Scientist: A phenylalanine sits on a loop of our target, YhjD, beside a mostly helical binding site. The target sequence is: MPDIRSGTRDLIEKGLFLPMAAAILNRDLEALDSCPFKLKQPYKQLISCSLKLAQKDLSDVRKELRKRKIKIYEAERDEAFTLYICTINGYEEKHRYFNPRIREQVTALLEYYLSLATI

The starting minibinder, 68 residues long, is: SVEEQIKELEKETKEEIKIFTEKILKRLEEDEKNGKFNYLSKEGFLRRISLIFYLLFEFLAKQIIENA

Modelled complex:
């Protein structure tokens, strides 16, 4: 039976939350393109660099998930919880997340990548 | 003067961040109306905007000082 340890749980959570952070950064770039700013170029550089860093890490995470034969999909969502189904070596596990915790994790990722960005 | 340039930069940056914030908040309201899950809390969004302002302002202010 496959065993979910702290390291494997972190990998799964990155696989869940990095795409959300990347999607938000992409939408920020789209919103920025429609804004009549004098300072647009440095703003675009900050967000674009943050996005590239997140996309690189997401690529690495997806490679590792594939190597470990881990598949993840959203099964259910309501106003308080989201249920993800994780298949690990053919065994299914249920991962139920409190939605505010999802939002906090995504926020932490966005802050992390913005702080790493070089402009 | 450098001081005047930095004051003007702060004013312009604050105004542009305000416009960007309004645009993002409007989009989040539209997402909610359309039943899309919002991956950011309002608090998390405001923290992110503050961080963006700080990083951008510090970078641009440093450019002004280095070119003085």
């Amino acid at each position: 039976m496959p065993d979910i340890r702290s390291g494997t749980r972190d990998l799964i959570e990155k696989g869940l939350f990095l795409p959300m952070a990347a999607a938000i950064l992409n939408r920020d770039l789209e919103a920025l393109d429609s804004c009549p700013f004098k300072l647009k170029q440095p703003y675009k550089q900050l967000i674009s660099c943050s996005l590239k860093l997140a996309q690189k890490d997401l690529s690495d995470v997806r490679k590792e998930l594939r190597k470990r034969k881990i598949k993840i999909y959203e099964a259910e969502r309501d106003e308080a919880f989201t249920l993800y189904i994780c298949t690990i070596n053919g065994y299914e596990e249920k991962h139920r997340y409190f939605n505010p915790r999802i939002r906090e994790q995504v926020t932490a990722l966005l802050e992390y990548y913005l702080s790493l960005a070089t402009i | 003067s450098v001081e005047e340039q930095i004051k003007e930069l702060e004013k312009e940056t604050k105004e542009e961040i305000k416009i960007f914030t309004e645009k993002i908040l409007k989009r989040l309201e539209e997402d909610e109306k359309n039943g899309k899950f919002n991956y950011l809390s309002k608090e998390g969004f405001l923290r992110r905007i503050s961080l963006i302002f700080y990083l951008l302002f510090e970078f641009l202010a440093k450019q002004i000082i280095e070119n003085a």

How do they meet?

Colleague: That target residue, Phe37, lies against the binder's first helix. The binder's second helix covers target Tyr43, Leu46 and Leu114, and its connecting loop carries a Phe37 of its own. Every structure and binding effect here is computed, not measured.

Scientist: Were the binder to carry I19L, how would it fare against the start?

Colleague: Likely on par, so the start remains the running best. Ile19, on the binder's first helix, rests against target Phe37, while leucine finds no lasting partner. That contact seems dispensable here.

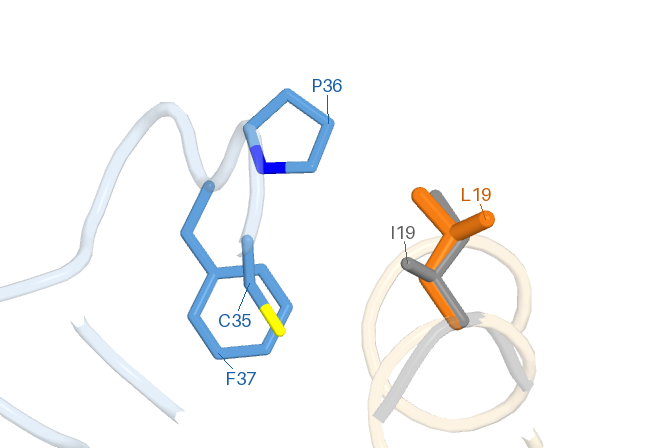
I19L near target Cys35, Pro36 and Phe37, with the old side chain gray, the new one orange and target residues blue. Dashes in these pictures mark polar contacts in a single prediction; the text goes by what most predictions agree on, which may be fewer bonds.

Scientist: What's the binding outcome of F37E with I52W?

Colleague: A large predicted reduction. Binder Phe37 lies against target Arg77, Asn99 and Arg103, and binder Ile52, on the second helix, against target Tyr43, Leu46 and Leu114. The variant cannot be placed reliably, so its contacts are unknown. Trading a ring for a charge could hurt, as could crowding in a tryptophan.

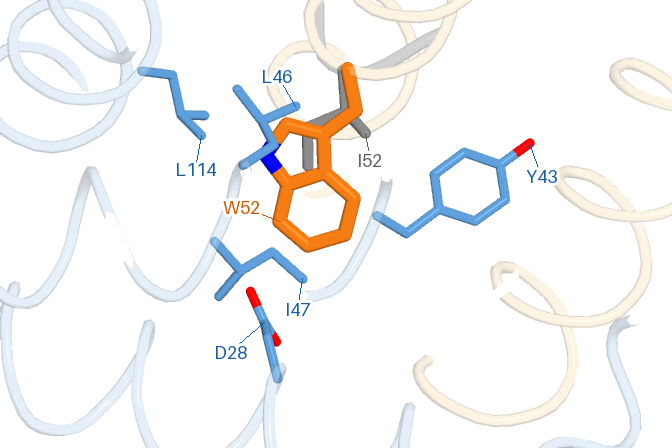
I52W with target Tyr43, Leu46, Ile47 and Leu114.

Scientist: Does L60V favour binding or disfavour it?

Colleague: The prediction disfavours it. Both side chains reach target Pro42 from the binder's second helix, so that contact doesn't explain the decline. Elsewhere, binder Phe59 gains target Pro42 and binder Phe20 loses target Ala31, perhaps reflecting a shift in seating.

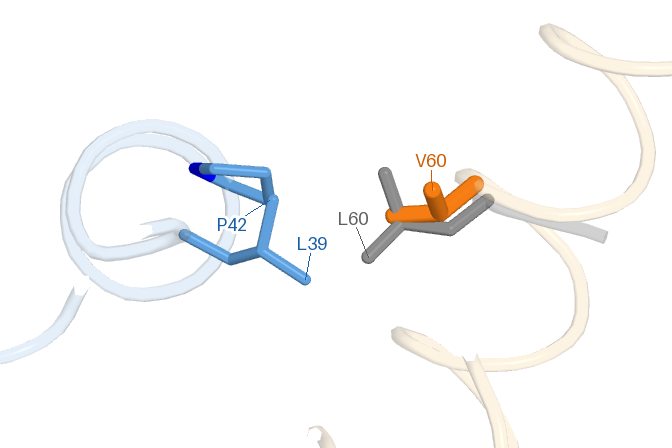
L60V with target Leu39 and Pro42.

Scientist: Where does the F37I variant stand relative to the running best?

Colleague: Behind it, as modelled. In the binder's loop, isoleucine fails to keep the ring's contacts with target Arg77, Asn99 and Arg103. A flat aromatic face can lie along arginine side chains, so being hydrophobic is probably not enough here.

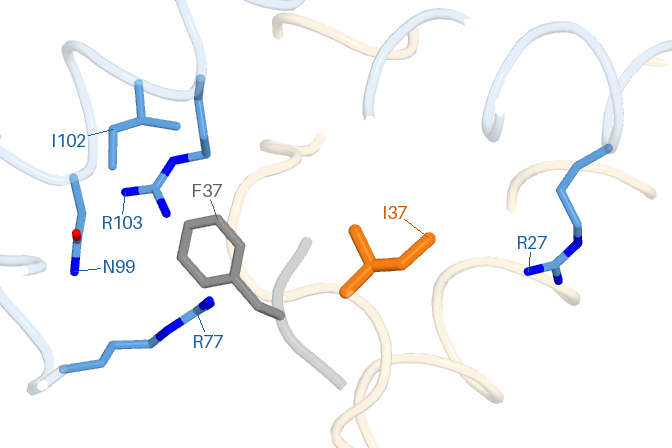
F37I with target Arg77, Asn99 and Arg103.

Scientist: Would the F59M variant bind better or worse than the running best?

Colleague: Worse, by prediction. Phe59, on the binder's second helix, meets the target's terminal Ile119, whereas methionine settles on nothing. A rigid ring may hold this edge better than a flexible chain.

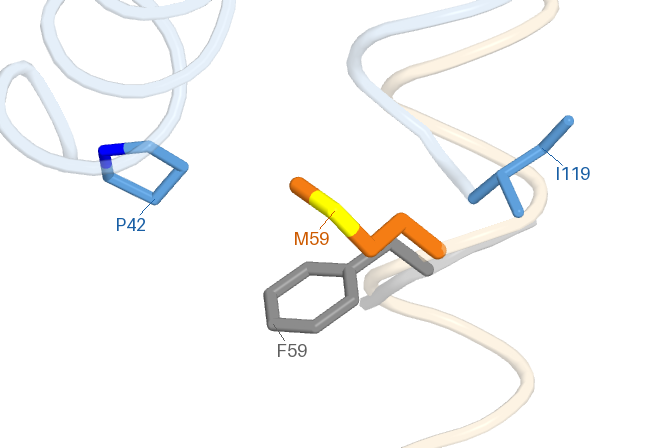
F59M with target Pro42 and Ile119.

Scientist: Would dropping L55K from the panel mean missing a better binder?

Colleague: Yes, it is predicted to bind far better and becomes the running best. Leu55, on the binder's second helix, touches target Leu46 and Leu114. Lysine keeps that packing and adds hydrogen bonds to the backbone of target Leu114, Ser115 and Ala117. Its carbon chain apparently stands in for leucine, while its amine caps carbonyls exposed at the end of the target's helix.

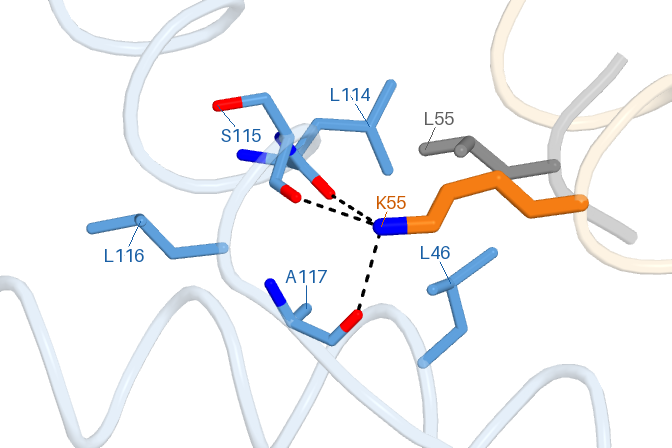
L55K with target Leu46, Leu114, Ser115 and Ala117.

Scientist: Were that binder also to carry Y39L and Y54K, how would it fare?

Colleague: On par, the prediction suggests, so neither is kept. In the binder's loop, Tyr39 touches target Met20 and Ile102, and leucine retains only Met20. Binder position 54, on the second helix, has no persistent target contact with either residue. Neither ring appears essential.

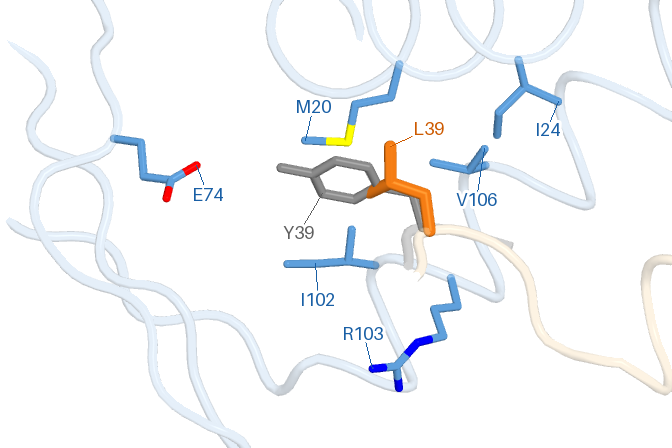
Y39L with target Met20, Ile24 and Ile102.

Scientist: What's the binding outcome of E16N?

Colleague: A large computed reduction. Glu16, on the binder's first helix, touches target Phe37 and hydrogen-bonds to target Tyr43 and the backbone of Lys38. The shorter, neutral asparagine keeps the Phe37 contact and the Tyr43 bond but loses the backbone bond. Glutamate's reach or charge may matter in this particular background.

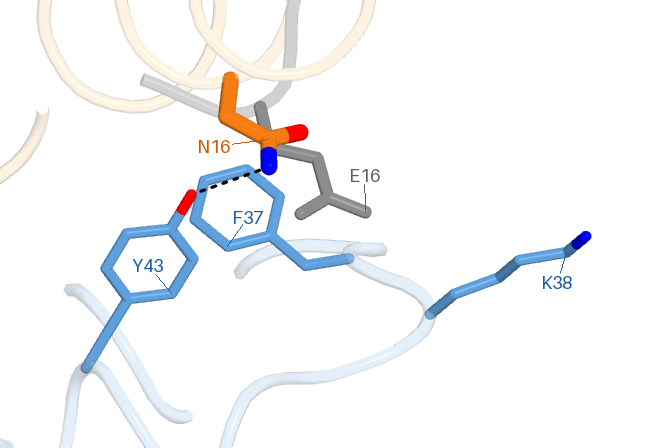
E16N with target Phe37, Lys38 and Tyr43.

Scientist: Does F37R with G44N favour binding or disfavour it?

Colleague: It strongly disfavours predicted binding. Binder Arg37 forms a salt bridge with target Glu74, but sits near the like charge of target Arg77 and gives up the ring's contacts with Asn99 and Arg103. On the binder's second helix, Gly44 only grazes target Thr107 and Glu111, while asparagine presses against Thr107. Either mutation could be responsible.

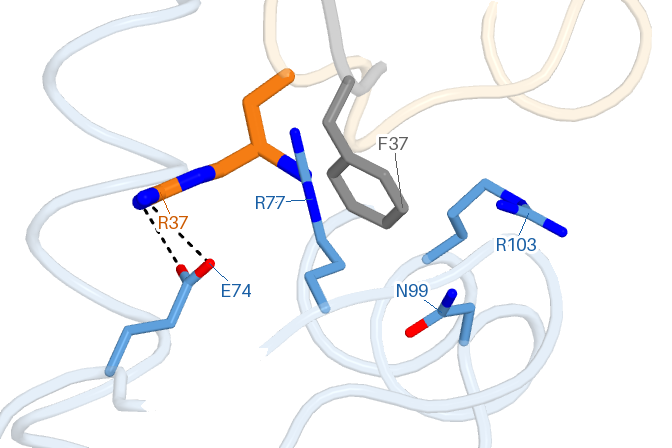
F37R with target Glu74, Arg77, Asn99 and Arg103.

Scientist: Where does the variant with R27M and L51F stand?

Colleague: Far behind the running best, as computed. Arg27, on the binder's first helix, hydrogen-bonds to the backbone of the target's own Arg27. Methionine removes the like-charge pairing and reaches target Ala31, but cannot make that bond. On the binder's second helix, Phe51 keeps leucine's contacts with target Glu111 and Leu114 and adds Ser115. The lost bond or the added bulk might be the cost.

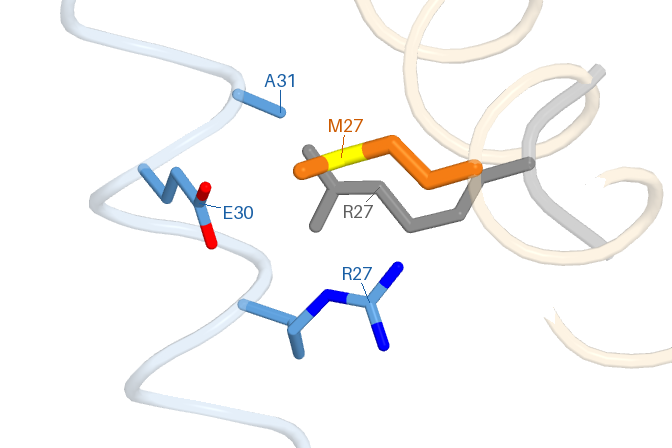
R27M with target Arg27, Glu30 and Ala31.

Scientist: Would the F37K variant bind better or worse?

Colleague: Far worse, by prediction. Of the ring's target partners, lysine retains only Arg77, and neighbouring binder Asn38 loses its backbone hydrogen bond to target Arg103. Taken with the other replacements, this suggests that the aromatic ring seats the loop on a patch ill suited to more positive charge.

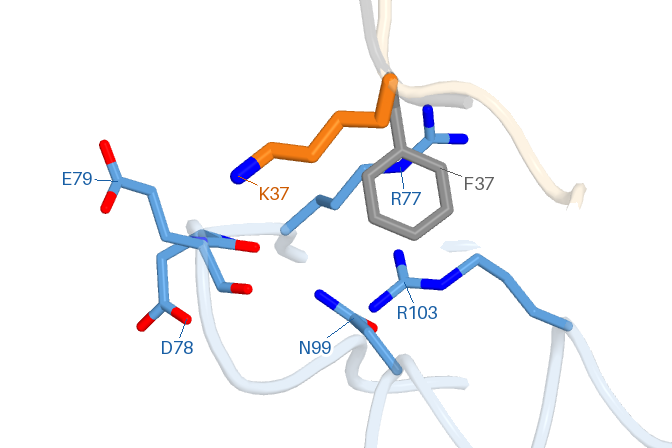
F37K with target Arg77, Asn99 and Arg103.

Scientist: Would dropping R48V from the panel mean missing a better binder?

Colleague: Yes, it is expected to bind better, and joins L55K in the running best. Arg48, on the binder's second helix, forms a salt bridge with target Asp28 and touches Leu110. Valine keeps only the Leu110 contact, while binder Thr13 gains target Leu39 and binder Phe20 gains target Tyr43. A compact nonpolar residue may suit this spot because a salt bridge doesn't always repay the cost of burying charge.

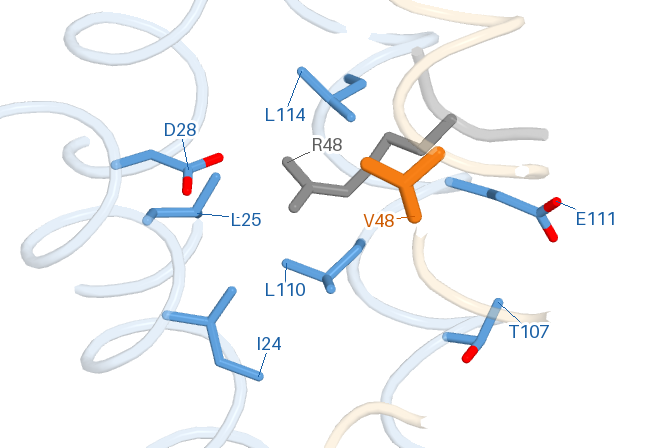
R48V with target Ile24, Asp28, Leu110 and Leu114.

Scientist: Were this new running best to carry E16N, how would it fare?

Colleague: Likely on par, so it isn't adopted. Binder Glu16 here hydrogen-bonds to the backbone of target Lys38 and Leu39. Asparagine bonds to target Tyr43 instead, and binder Ile19 gains target Cys35, Pro36 and Phe37, which may compensate. A mutation that is costly alongside binder Arg48 is thus tolerated alongside Val48.

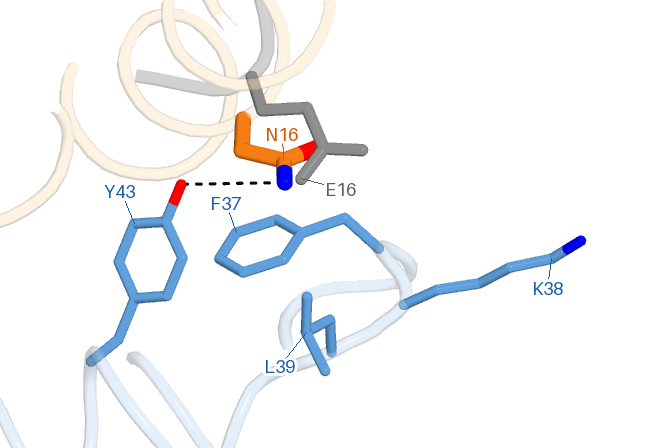
E16N with target Phe37, Lys38, Leu39 and Tyr43.

Scientist: What's the binding outcome of E16N with Y39L?

Colleague: No meaningful predicted shift, and the running best stands. Binder Asn16 keeps only target Phe37, without glutamate's backbone bonds. Binder Leu39 gives up tyrosine's hydrogen bond to target Arg77, but stays on Met20 and adds Ile24. Those polar contacts seem replaceable in this background.

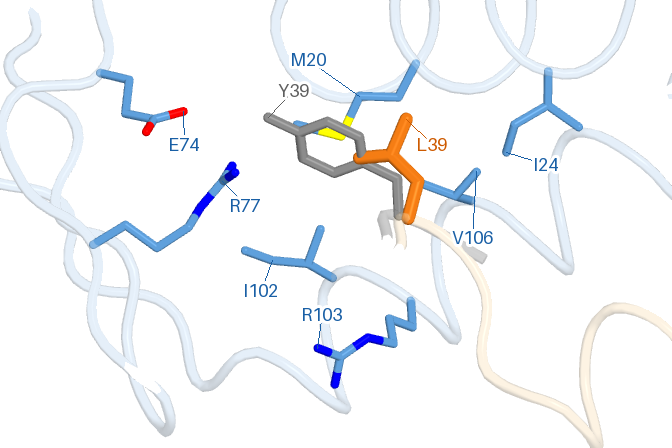
Y39L with target Met20, Ile24 and Arg77.

Scientist: Does F59L favour binding or disfavour it?

Colleague: Disfavours it, as modelled. Binder Phe59 here spans target Pro42 and Ile119, while leucine reaches only Ile119. Since methionine also falls short, the ring's breadth and shape probably matter.

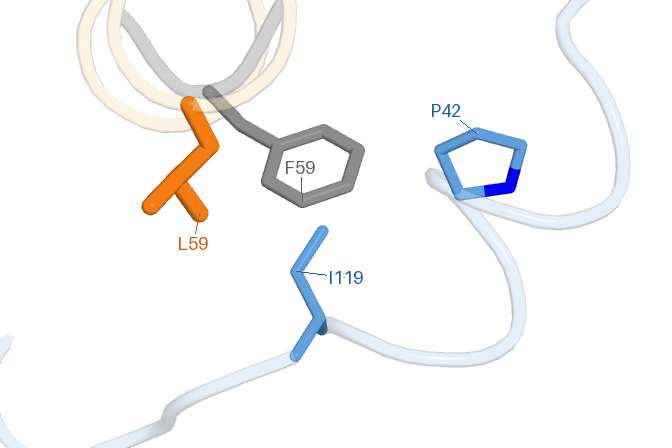
F59L with target Pro42 and Ile119.

Scientist: Where does the variant with E16N and L56V stand?

Colleague: Ahead in predicted binding, so both mutations enter the running best. Binder Asn16 again keeps target Phe37 and loses the backbone bonds. Val56, on the binder's second helix, touches target Pro42 and Tyr43 just as leucine does. Because E16N alone is neutral in this background, L56V probably supplies the gain, at least in its company. The smaller side chain might let the helix settle better, but its contacts don't show why.

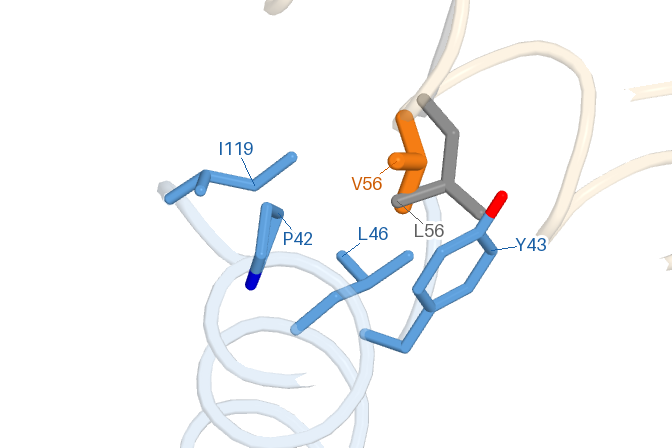
L56V with target Pro42, Tyr43 and Leu46.

Scientist: Would the F20S variant bind better or worse than that?

Colleague: Worse, by prediction. Phe20, on the binder's first helix, lies across target Asp28, Ala31 and Leu32. Serine merely brushes target Leu32, Cys35 and Phe37, presumably leaving a largely nonpolar hollow underfilled.

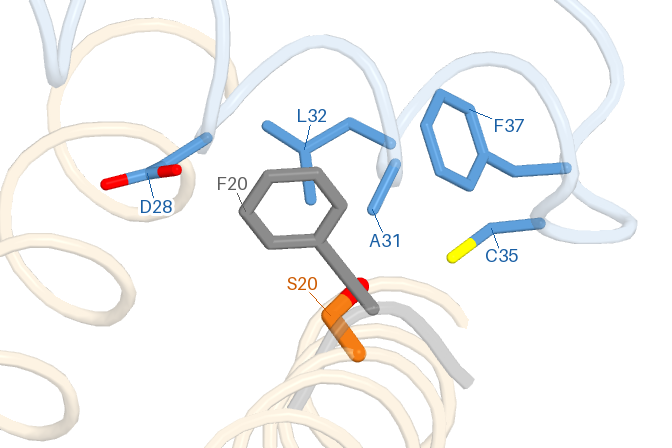
F20S with target Asp28, Ala31, Leu32, Cys35 and Phe37.

Scientist: Would dropping Y39Q from the panel mean missing a better binder?

Colleague: No, it is expected to bind about the same, and isn't kept. Glutamine touches target Met20 from the binder's loop as tyrosine does, so that contact seems not to need a ring.

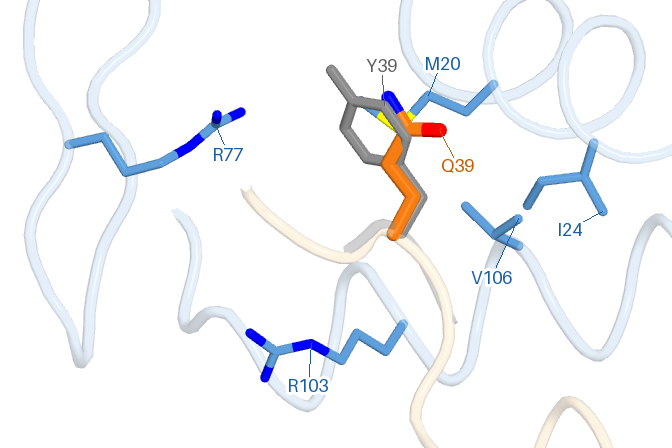
Y39Q with target Met20, Ile24 and Arg77.

Scientist: Which design comes out best overall?

Colleague: The one carrying E16N, R48V, L55K and L56V. It is predicted to bind far better than the start, with a confidently modelled interface. Its sequence is: SVEEQIKELEKETKENIKIFTEKILKRLEEDEKNGKFNYLSKEGFLRVISLIFYKVFEFLAKQIIENA

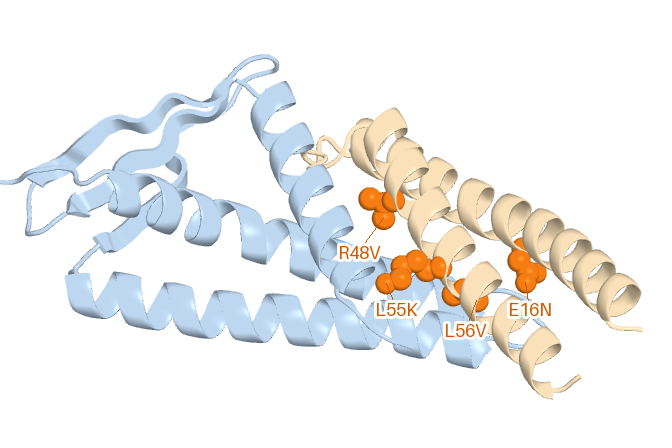
The whole final complex, with the target pale blue, the binder pale orange and side chains that differ from the start as orange spheres.

Scientist: So what does this target want from a binder?

Colleague: The predictions favour a lysine at binder position 55, reaching the backbone of target Leu114, Ser115 and Ala117. They also favour aromatic rings: binder Phe37 against target Arg77, Asn99 and Arg103, binder Phe20 against target Ala31 and Leu32, and binder Phe59 against target Ile119. Compact valines suit binder position 48, by target Leu110, and, alongside Asn16, position 56, by target Pro42 and Tyr43.

On the binder, position 39 accepts leucine or glutamine and position 19 accepts leucine, while the choice at 16 depends on the background. The predictions argue against shortening Leu60 to valine, pairing R27M with L51F, or giving up any of those rings, above all for a charged side chain at position 37.